Substitutions in an antibody Fv modelled against an excisionase-family DNA-binding protein

The starting design was an antibody Fv, made of heavy-chain (HC) and light-chain (LC) variable domains, with no reliably predicted position on its target, an excisionase-family DNA-binding domain protein from Ktedonobacterales. All structures and effects on binding described here were estimated by computation, and none was measured.

Target sequence: MEDENFLTIEEACARLKISRRTLERYTTNGRIRRYRRGVRVYYKSSDVDKLEQELEEYKPEDLQEDK

Starting design: VH: QVHLQQSGAELLRPGTSVKMSCKASGYTNTGYDMGWTKQRPGHGLEWIGDIEPVFGETNYNEKFKGKATLTADKSSSTAYMQFSSLTSEDSAIYYCARDFYDEETDVDVMYWGQGTSVTVSS VL: DIILTQDELSNPVTSGESVSISCRSSKSSLDEEFFKDLNWFLQRPGQSPQLLIYLVSNRASGVSDRFSGSGSGTDFTLEISRVKAEDVGVYYCQQDYGDRPTFGGGTKLEIK

Modelled complex:
């Protein structure tokens, strides 16, 4: 059993390019699982990658002013 | 520059419905939530709910469940809020607000629309 | 929900004075690992709220250095130095580190 890469809330938000509130919503609604170590919260890097892919499939239509 | 443009003022009769809009523009990326807040004269700010348009998920203040309906149209970057069964207590200014993740500063920023005034005549 | 309590200012403020506005949270921001998203907004008469301070102490773009925020845990403060007529309005704190955002009841600033 090797260490899974875990991300802090800040790192997950930066990678997903979403606000902390949005990340918490996705967590509460079961779209991504959070892990706790004491009072600290972490996310698996592989779970973040999966969610990132789902978000990227949606995004292009919301960015009209960029393209 | 992020901008939230809300639909115009409404004068309505009791018992009817209203649907107001909030169009987002001017961003290079991505905070997906659109929140809605009520402000009555002499009262503070009261959160109604928010909508996340990627998965269509909504979260409502329990006080507004059954009263407010939040929807979004991803193709137009527009969020909507509908109030049903209007009464005089629904007369208020309604604001949309959106969190954005600012990639340059690596922090969240919040922007507000200009407000939609709803007046329900007695 | 997290309840934010703001004290009222007892009297209108004389132009040029400094004022402190308090915001007390029912739940410590240190109990959650999320960023300390305690924000301050000013709503001038007839306008939408304007962000002044984010993340407890950071001034939003274009906001005068007369405004400063501080605090941690449950106790937060907005300081306004050399109060001007343009500062008249209602000041709200807002937390965004809990399950859902909530606002304080507002603190009205008036000038004599």
């Amino acid at each position: 059993m090797e260490d899974e890469n875990f991300l802090t809330i800040e790192e997950a938000c930066a990678r997903l390019k979403i606000s902390r509130r949005t990340l918490e919503r996705y967590t509460t609604n079961g779209r991504i699982r959070r892990y706790r170590r004491g009072v600290r919260v972490y996310y698996k890097s592989s779970d973040v990658d999966k969610l990132e892919q789902e978000l990227e499939e949606y995004k292009p239509e919301d960015l009209q002013e960029d393209k | 520059q992020v901008h939230l443009q809300q639909s115009g003022a409404e004068l309505l009769r009791p018992g009817t419905s209203v649907k107001m809009s909030c169009k987002a523009s001017g961003y290079t990326n991505t905070g997906y939530d659109m929140g809605w807040t009520k402000q009555r004269p002499g009262h503070g700010l009261e959160w109604i709910g928010d909508i996340e348009p990627v998965f269509g998920e909504t979260n409502y203040n329990e006080k507004f469940k059954g009263k407010a309906t939040l929807t979004a149209d991803k193709s137009s970057s527009t969020a909507y809020m509908q109030f049903s069964s209007l009464t005089s207590e629904d007369s208020a200014i309604y604001y949309c607000a959106r969190d954005f993740y600012d990639e340059e500063t690596d922090v969240d920023v919040m922007y507000w629309g200009q407000g939609t005034s709803v007046t329900v005549s007695s | 929900d997290i309840i934010l309590t703001q004290d009222e200012l007892s009297n209108p403020v004389t132009s040029g004075e400094s004022v402190s506005i308090s915001c007390r949270s029912s739940k410590s921001s240190l109990d959650e690992e999320f960023f300390k998203d305690l924000n301050w907004f000013l709503q001038r008469p007839g306008q939408s709220p304007q962000l002044l301070i984010y993340l407890v102490s950071n001034r939003a773009s274009g906001v005068s250095d007369r405004f400063s925020g501080s605090g941690s845990g449950t106790d937060f403060t907005l300081e306004i130095s050399r109060v001007k007529a343009e500062d008249v309005g209602v000041y709200y704190c807002q937390q965004d580190y809990g399950d859902r955002p909530t606002f304080g009841g507002g603190t009205k600033l008036e000038i004599k």

Residues are numbered sequentially along each chain, without an antibody numbering scheme. Each variant was built on the running best and compared with it.

1. The first variant changed HC threonine 30 to aspartate in CDR-H1, where no contacts could be assigned. Following this substitution, the complex was predicted to be about equally stable. The added negative charge left the pose unresolved, and the starting design was retained.

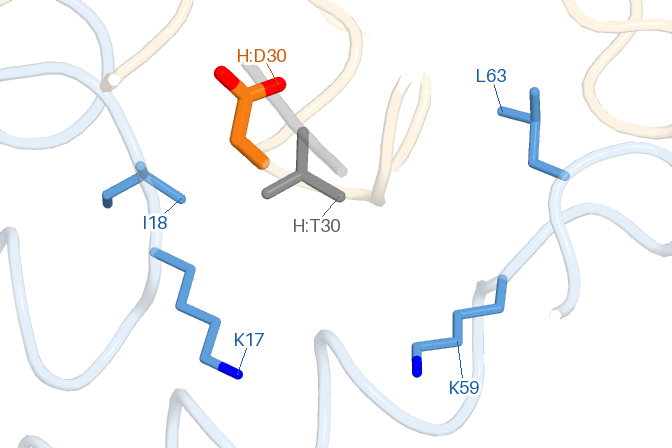
HC threonine 30 to aspartate near target Lys17, Ile18, Lys59 and Leu63, with the old side chain gray, the new one orange and target residues blue. These views use one predicted model apiece and draw its polar contacts as dashes; only those that persist from model to model count as bonds in the text.

2. This variant combined HC phenylalanine 55 to methionine (CDR-H2), HC aspartate 108 to serine (CDR-H3), LC glutamate 33 to tyrosine (CDR-L1) and LC aspartate 96 to serine (CDR-L3), none with known contacts. Introducing them lowered the predicted affinity. Removing acidic groups may have been unfavorable against an arginine-rich target, but without a pose this remained conjecture.

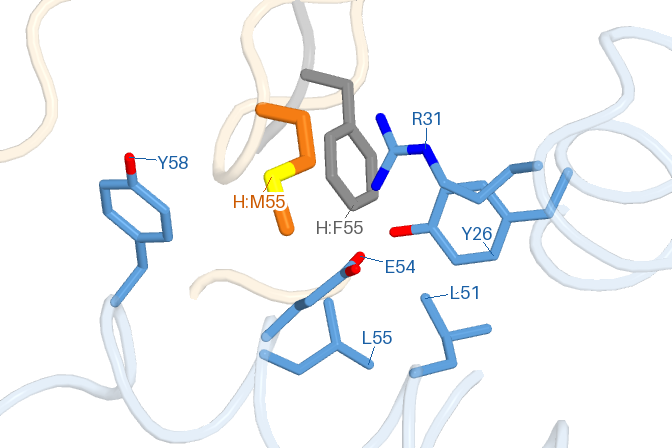
HC phenylalanine 55 to methionine, with target Tyr26, Arg31, Leu51, Glu54, Leu55 and Tyr58.

3. LC glutamate 33 to tyrosine was then made alone, again without known contacts. Computed binding strength seemed level with the running best, and the pose remained uncertain. This substitution by itself therefore did not account for the preceding loss.

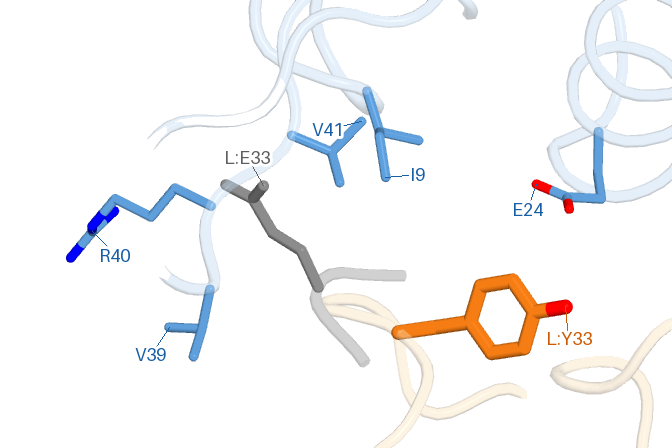
LC glutamate 33 to tyrosine, with target Ile9, Glu24, Val39, Arg40 and Val41.

4. HC tyrosine 32 to tryptophan, HC aspartate 50 to tryptophan and HC tyrosine 101 to tryptophan, one in each HC loop, accompanied LC aspartate 96 to glutamine. None of the old residues had a defined partner. When binding was modelled, the variant bound about as strongly as the running best. The extra aromatic surface did not settle the pose.

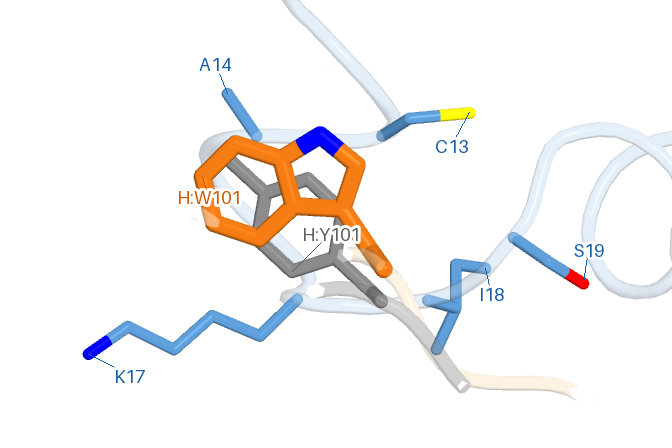
HC tyrosine 101 to tryptophan, with target Cys13, Ala14, Lys17, Ile18 and Ser19.

5. HC tyrosine 27 to phenylalanine removed a hydroxyl from a CDR-H1 residue with no assignable contacts. The variant was predicted to be a far stronger binder and became the running best. The complex now had a defined pose, yet HC Phe27 made no persistent contact with the target. Contacts thus did not explain the gain; the less polar ring may have seated better within the antibody and helped shape the loop.

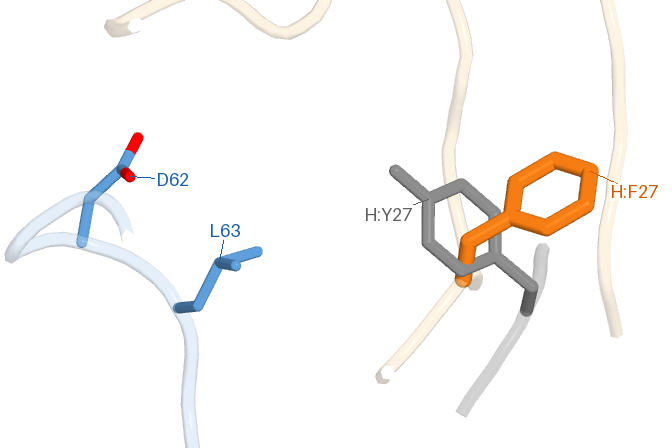
HC tyrosine 27 to phenylalanine, with target Asp62 and Leu63.

6. HC threonine 30 to tyrosine, HC aspartate 50 to tryptophan, HC isoleucine 51 to glutamine and LC phenylalanine 34 to glutamate were combined. In that order, the old residues had touched target Lys59, formed salt bridges with Arg21 and Arg25, grazed Arg25, and rested against Val41. With these substitutions, the binder was expected to bind less tightly. HC Tyr30 also reached target Leu55 and Glu56, but HC Trp50 merely lay against Arg25, and the other two lost steady contact. HC Glu52 and Glu57 also released Arg25. Lost charge pairing was a plausible cause, though it was not isolated.

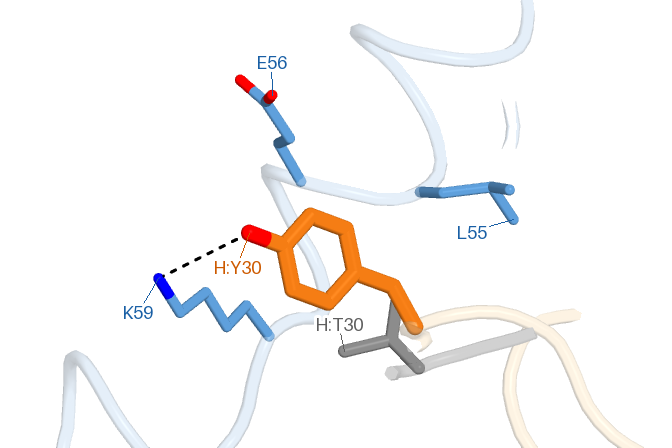
HC threonine 30 to tyrosine, with target Leu55, Glu56 and Lys59.

7. HC threonine 30 to proline replaced the residue lying against target Lys59. Following the substitution, the modelled complex was less stable. Proline kept that contact and added target Leu55, but HC Glu52 and Glu57 again parted from Arg25. Its rigid backbone may have disturbed the neighboring loops in this particular pose.

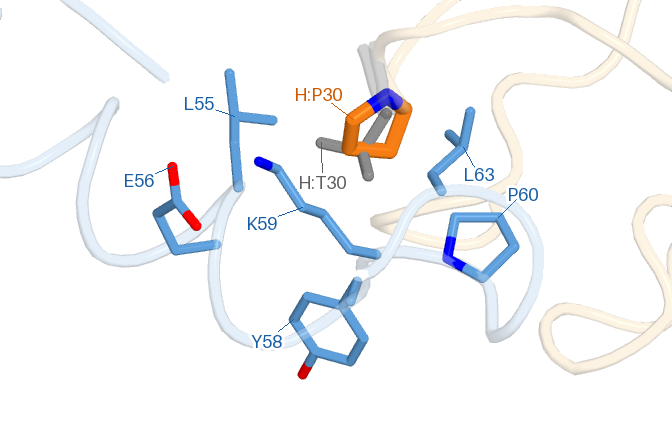
HC threonine 30 to proline, with target Leu55, Glu56, Tyr58, Lys59, Pro60 and Leu63.

8. LC glutamate 33 to tyrosine was revisited, the glutamate now forming a salt bridge with target Arg36 on a strand. Introducing tyrosine left the predicted affinity essentially unchanged. The ring lay against the same arginine, perhaps compensating for the lost charge pair. The running best was retained.

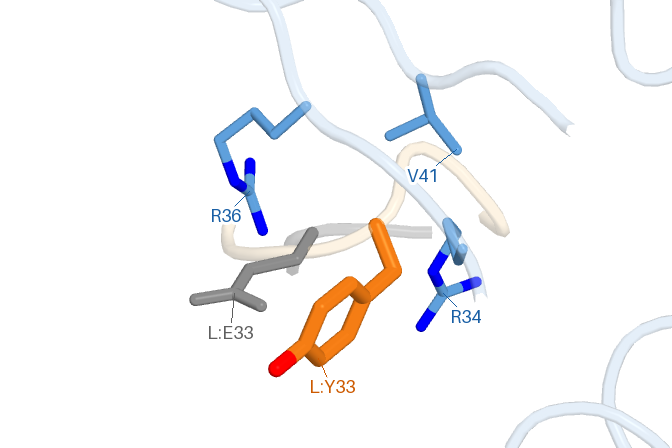
LC glutamate 33 to tyrosine, with target Arg34, Arg36 and Val41.

9. This variant joined HC phenylalanine 27 to glutamine, HC threonine 58 to alanine, HC tyrosine 101 to asparagine and LC leucine 55 to tyrosine (CDR-L2). HC Phe27 had no steady partner, HC Thr58 brushed target Arg25, HC Tyr101 covered Ala14, Lys17 and Ile18, and LC Leu55 met Arg20. Predicted binding strength was far lower than for the running best, and the defined pose disappeared. Losing HC Phe27 was a natural suspect given variant 5, although the other substitutions could have contributed.

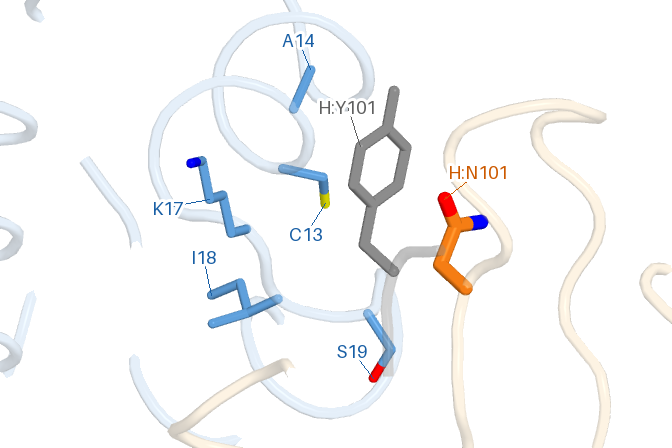
HC tyrosine 101 to asparagine, with target Cys13, Ala14, Lys17, Ile18 and Ser19.

10. HC tyrosine 32 to threonine and HC aspartate 50 to tyrosine were combined with LC phenylalanine 35 to glutamine and LC leucine 55 to tyrosine. HC Tyr32 had skimmed target Thr22 and Tyr26, HC Asp50 paired with Arg21 and Arg25, LC Phe35 touched Ile9 and Arg20, and LC Leu55 touched Arg20. In the prediction, the variant bound less strongly than the running best. The pose shifted, HC Tyr50 only leaned on target Arg25, and LC Gln35 disengaged. Despite new CDR-H1 contacts with target Tyr26 and Pro60, HC Asp108 lost its salt bridge to Arg20 and LC Asp37 approached the like-charged Glu24. Poorer charge matching probably contributed.

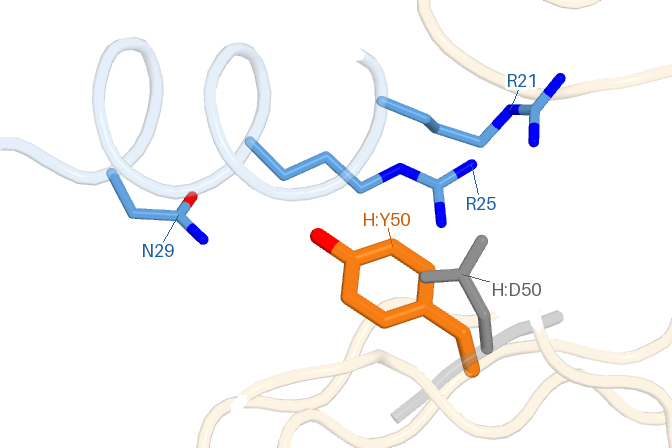
HC aspartate 50 to tyrosine, with target Arg21, Arg25 and Asn29.

11. LC phenylalanine 35 to valine shrank the CDR-L1 side chain that lay against target Ile9 and Arg20. The variant was predicted to be scarcely different in binding and was not adopted. Valine reached only Arg20, suggesting that the Ile9 contact mattered little.

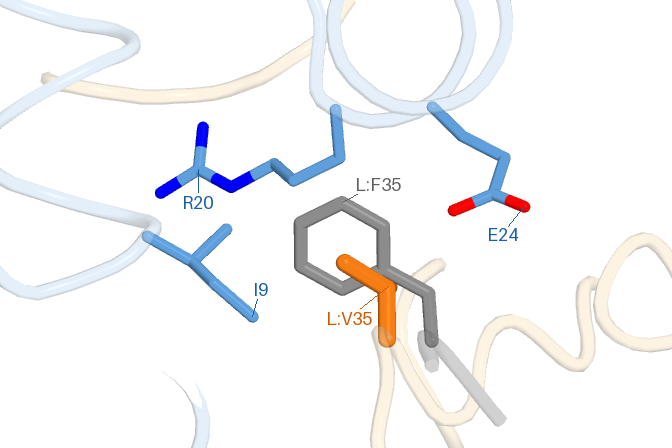
LC phenylalanine 35 to valine, with target Ile9, Arg20 and Glu24.

12. HC aspartate 33 to threonine replaced a CDR-H1 residue that formed a salt bridge with target Arg25. With threonine, the binder was expected to bind more tightly, and this became the running best. HC Thr33 hydrogen-bonded to target Thr22 through both side chain and backbone. HC Asp50 settled against Arg25, while HC Glu52 and Glu57 left it. With several acids around that arginine, one was perhaps dispensable, and a neutral partner suited Thr22 on the same helix.

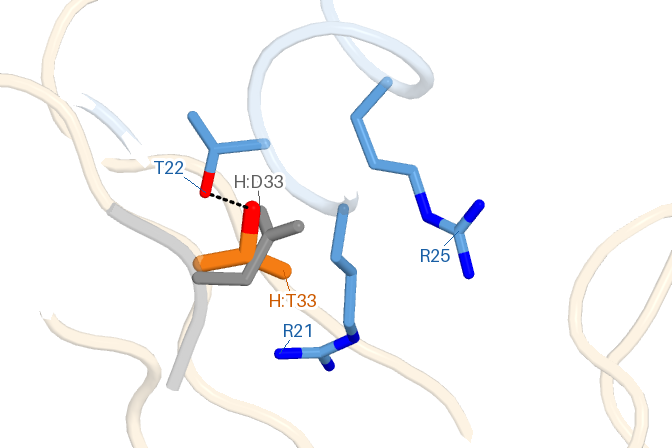
HC aspartate 33 to threonine, with target Arg21, Thr22 and Arg25.

13. HC tyrosine 101 to arginine altered the CDR-H3 residue covering target Ala14, Lys17 and Ile18. Following this substitution, the computed complex was about equally stable. Arginine preserved those contacts, reached Cys13 and formed a salt bridge with Glu10, but an exposed charge pair may barely repay the cost of shedding water. It was not carried forward.

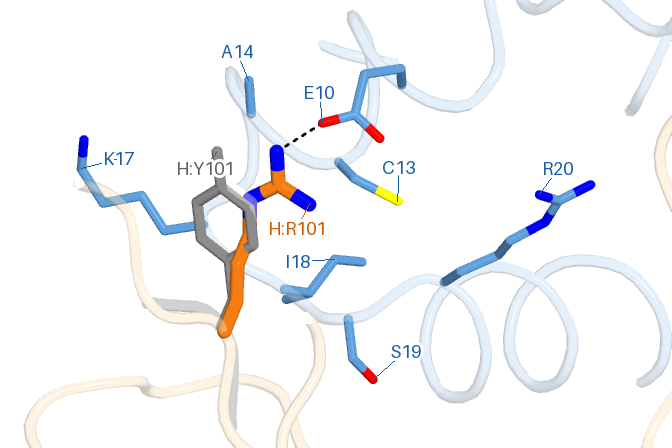
HC tyrosine 101 to arginine, with target Glu10, Cys13, Ala14, Lys17, Ile18, Ser19 and Arg20.

14. HC threonine 30 to asparagine changed a residue now resting on target Leu55 and Tyr58. Introducing asparagine roughly maintained the predicted affinity. It hydrogen-bonded to the Leu55 backbone and touched Tyr58 and Lys59, while HC Asn29 bonded to the target Lys17 backbone. Losses, including a salt bridge from HC Glu103 to Lys17, may have offset these gains.

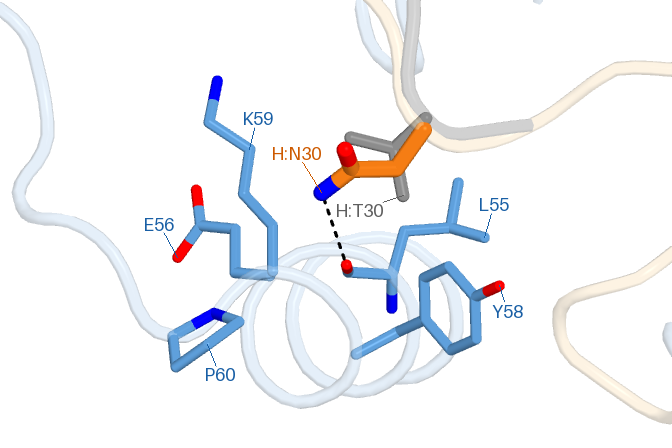
HC threonine 30 to asparagine, with target Leu55, Glu56, Tyr58, Lys59 and Pro60.

15. HC glycine 31 to valine, HC aspartate 99 to glutamate, HC tyrosine 101 to arginine and LC proline 101 to phenylalanine (CDR-L3) were made together. HC Gly31 had only skimmed target Ile18, Thr22, Tyr26 and Leu55, and HC Asp99 hydrogen-bonded to Ser19 and Thr22. HC Tyr101 covered Ala14, Lys17 and Ile18, and LC Pro101 grazed Arg25. Predicted binding strength was higher, and the variant became the running best. HC Val31 nestled against target Ile18 and Leu55, HC Glu99 kept the Ser19 bond and joined LC Phe101 against Arg21, and HC Arg101 again paired with Glu10. The LC Gly98 backbone gained hydrogen bonds to target Glu24 and Arg25. Fuller packing was a likely reason. Since HC Arg101 alone had made little difference, the gain probably required at least one companion substitution.

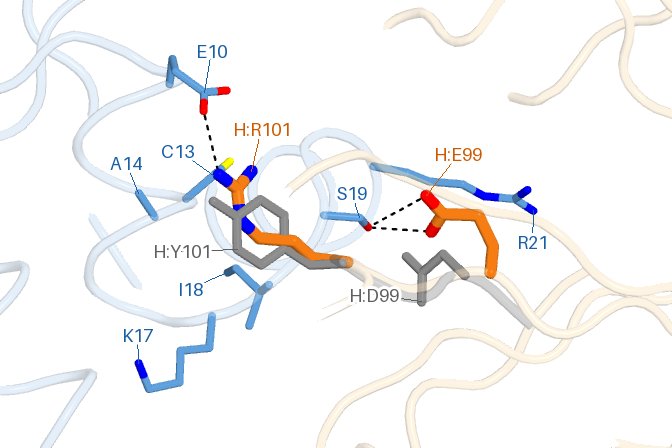
HC tyrosine 101 to arginine and HC aspartate 99 to glutamate, with target Glu10, Cys13, Ala14, Lys17, Ile18, Ser19 and Arg21.

16. HC threonine 30 to proline was repeated, with the threonine now touching target Leu63. This variant was modelled to bind about as strongly as the running best, which was retained. Proline met target Lys59 instead. The contrast with variant 7 suggested that its cost depended on the surrounding residues.

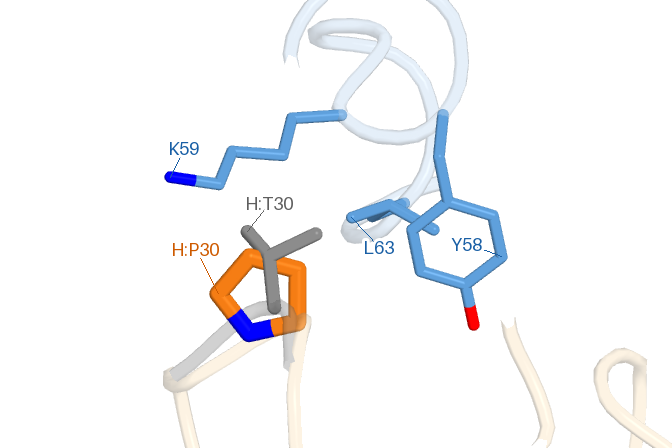
HC threonine 30 to proline, with target Tyr58, Lys59 and Leu63.

17. LC glutamate 33 to aspartate shortened a side chain that touched target Ile9 and formed a salt bridge with Arg40. The variant was predicted to be no appreciably different a binder. Aspartate exchanged those contacts for a hydrogen bond from its backbone to target Arg20, consistent with a tolerant position at the edge of the interface.

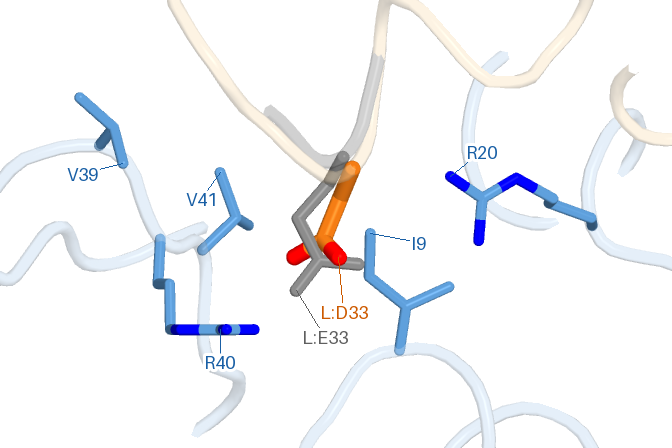
LC glutamate 33 to aspartate, with target Ile9, Arg20, Val39, Arg40 and Val41.

Variant 15 was the best overall, with a confidently modelled interface and far stronger predicted binding than the start. It carried HC Phe27, Val31, Thr33, Glu99 and Arg101, together with LC Phe101.

Final design: VH: QVHLQQSGAELLRPGTSVKMSCKASGFTNTVYTMGWTKQRPGHGLEWIGDIEPVFGETNYNEKFKGKATLTADKSSSTAYMQFSSLTSEDSAIYYCAREFRDEETDVDVMYWGQGTSVTVSS VL: DIILTQDELSNPVTSGESVSISCRSSKSSLDEEFFKDLNWFLQRPGQSPQLLIYLVSNRASGVSDRFSGSGSGTDFTLEISRVKAEDVGVYYCQQDYGDRFTFGGGTKLEIK

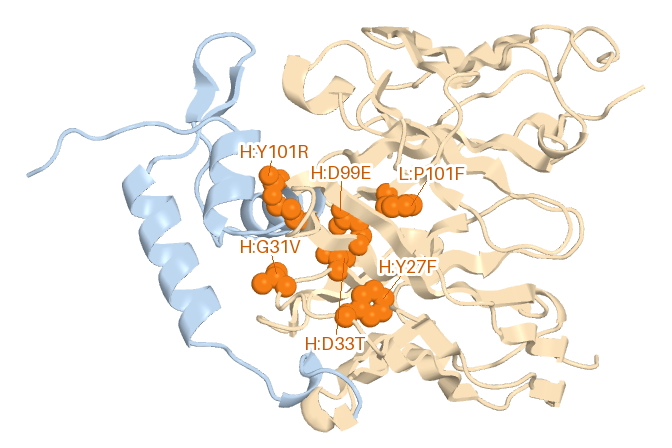
The whole final complex, with the target pale blue, the binder pale orange and side chains that differ from the start as orange spheres.

Taken together, the predictions favored a binder centered on the target helix spanning Arg20 to Asn29. Its arginines were met by acids, with HC Asp50 and LC Asp96 at Arg25 and LC Asp37 at Arg20, while HC Glu99 and LC Phe101 lay along Arg21. Target Thr22 suited a small neutral hydrogen-bonding partner, HC Thr33. Beside this helix, nonpolar side chains were favored: HC Val31 against target Ile18 and Leu55, and HC Phe55 against Tyr26, Leu51 and Leu55. The largest predicted gain came from HC Phe27, which apparently acted indirectly.

The predictions argued against replacing HC Phe27 with a polar residue or HC Asp50 with an aromatic one, although both warnings rested on combined substitutions. Proline at HC 30 was at best neutral. The single substitutions tried at LC 33, LC 35 and HC 101 changed little, so an added contact or salt bridge was not in itself enough to improve predicted binding.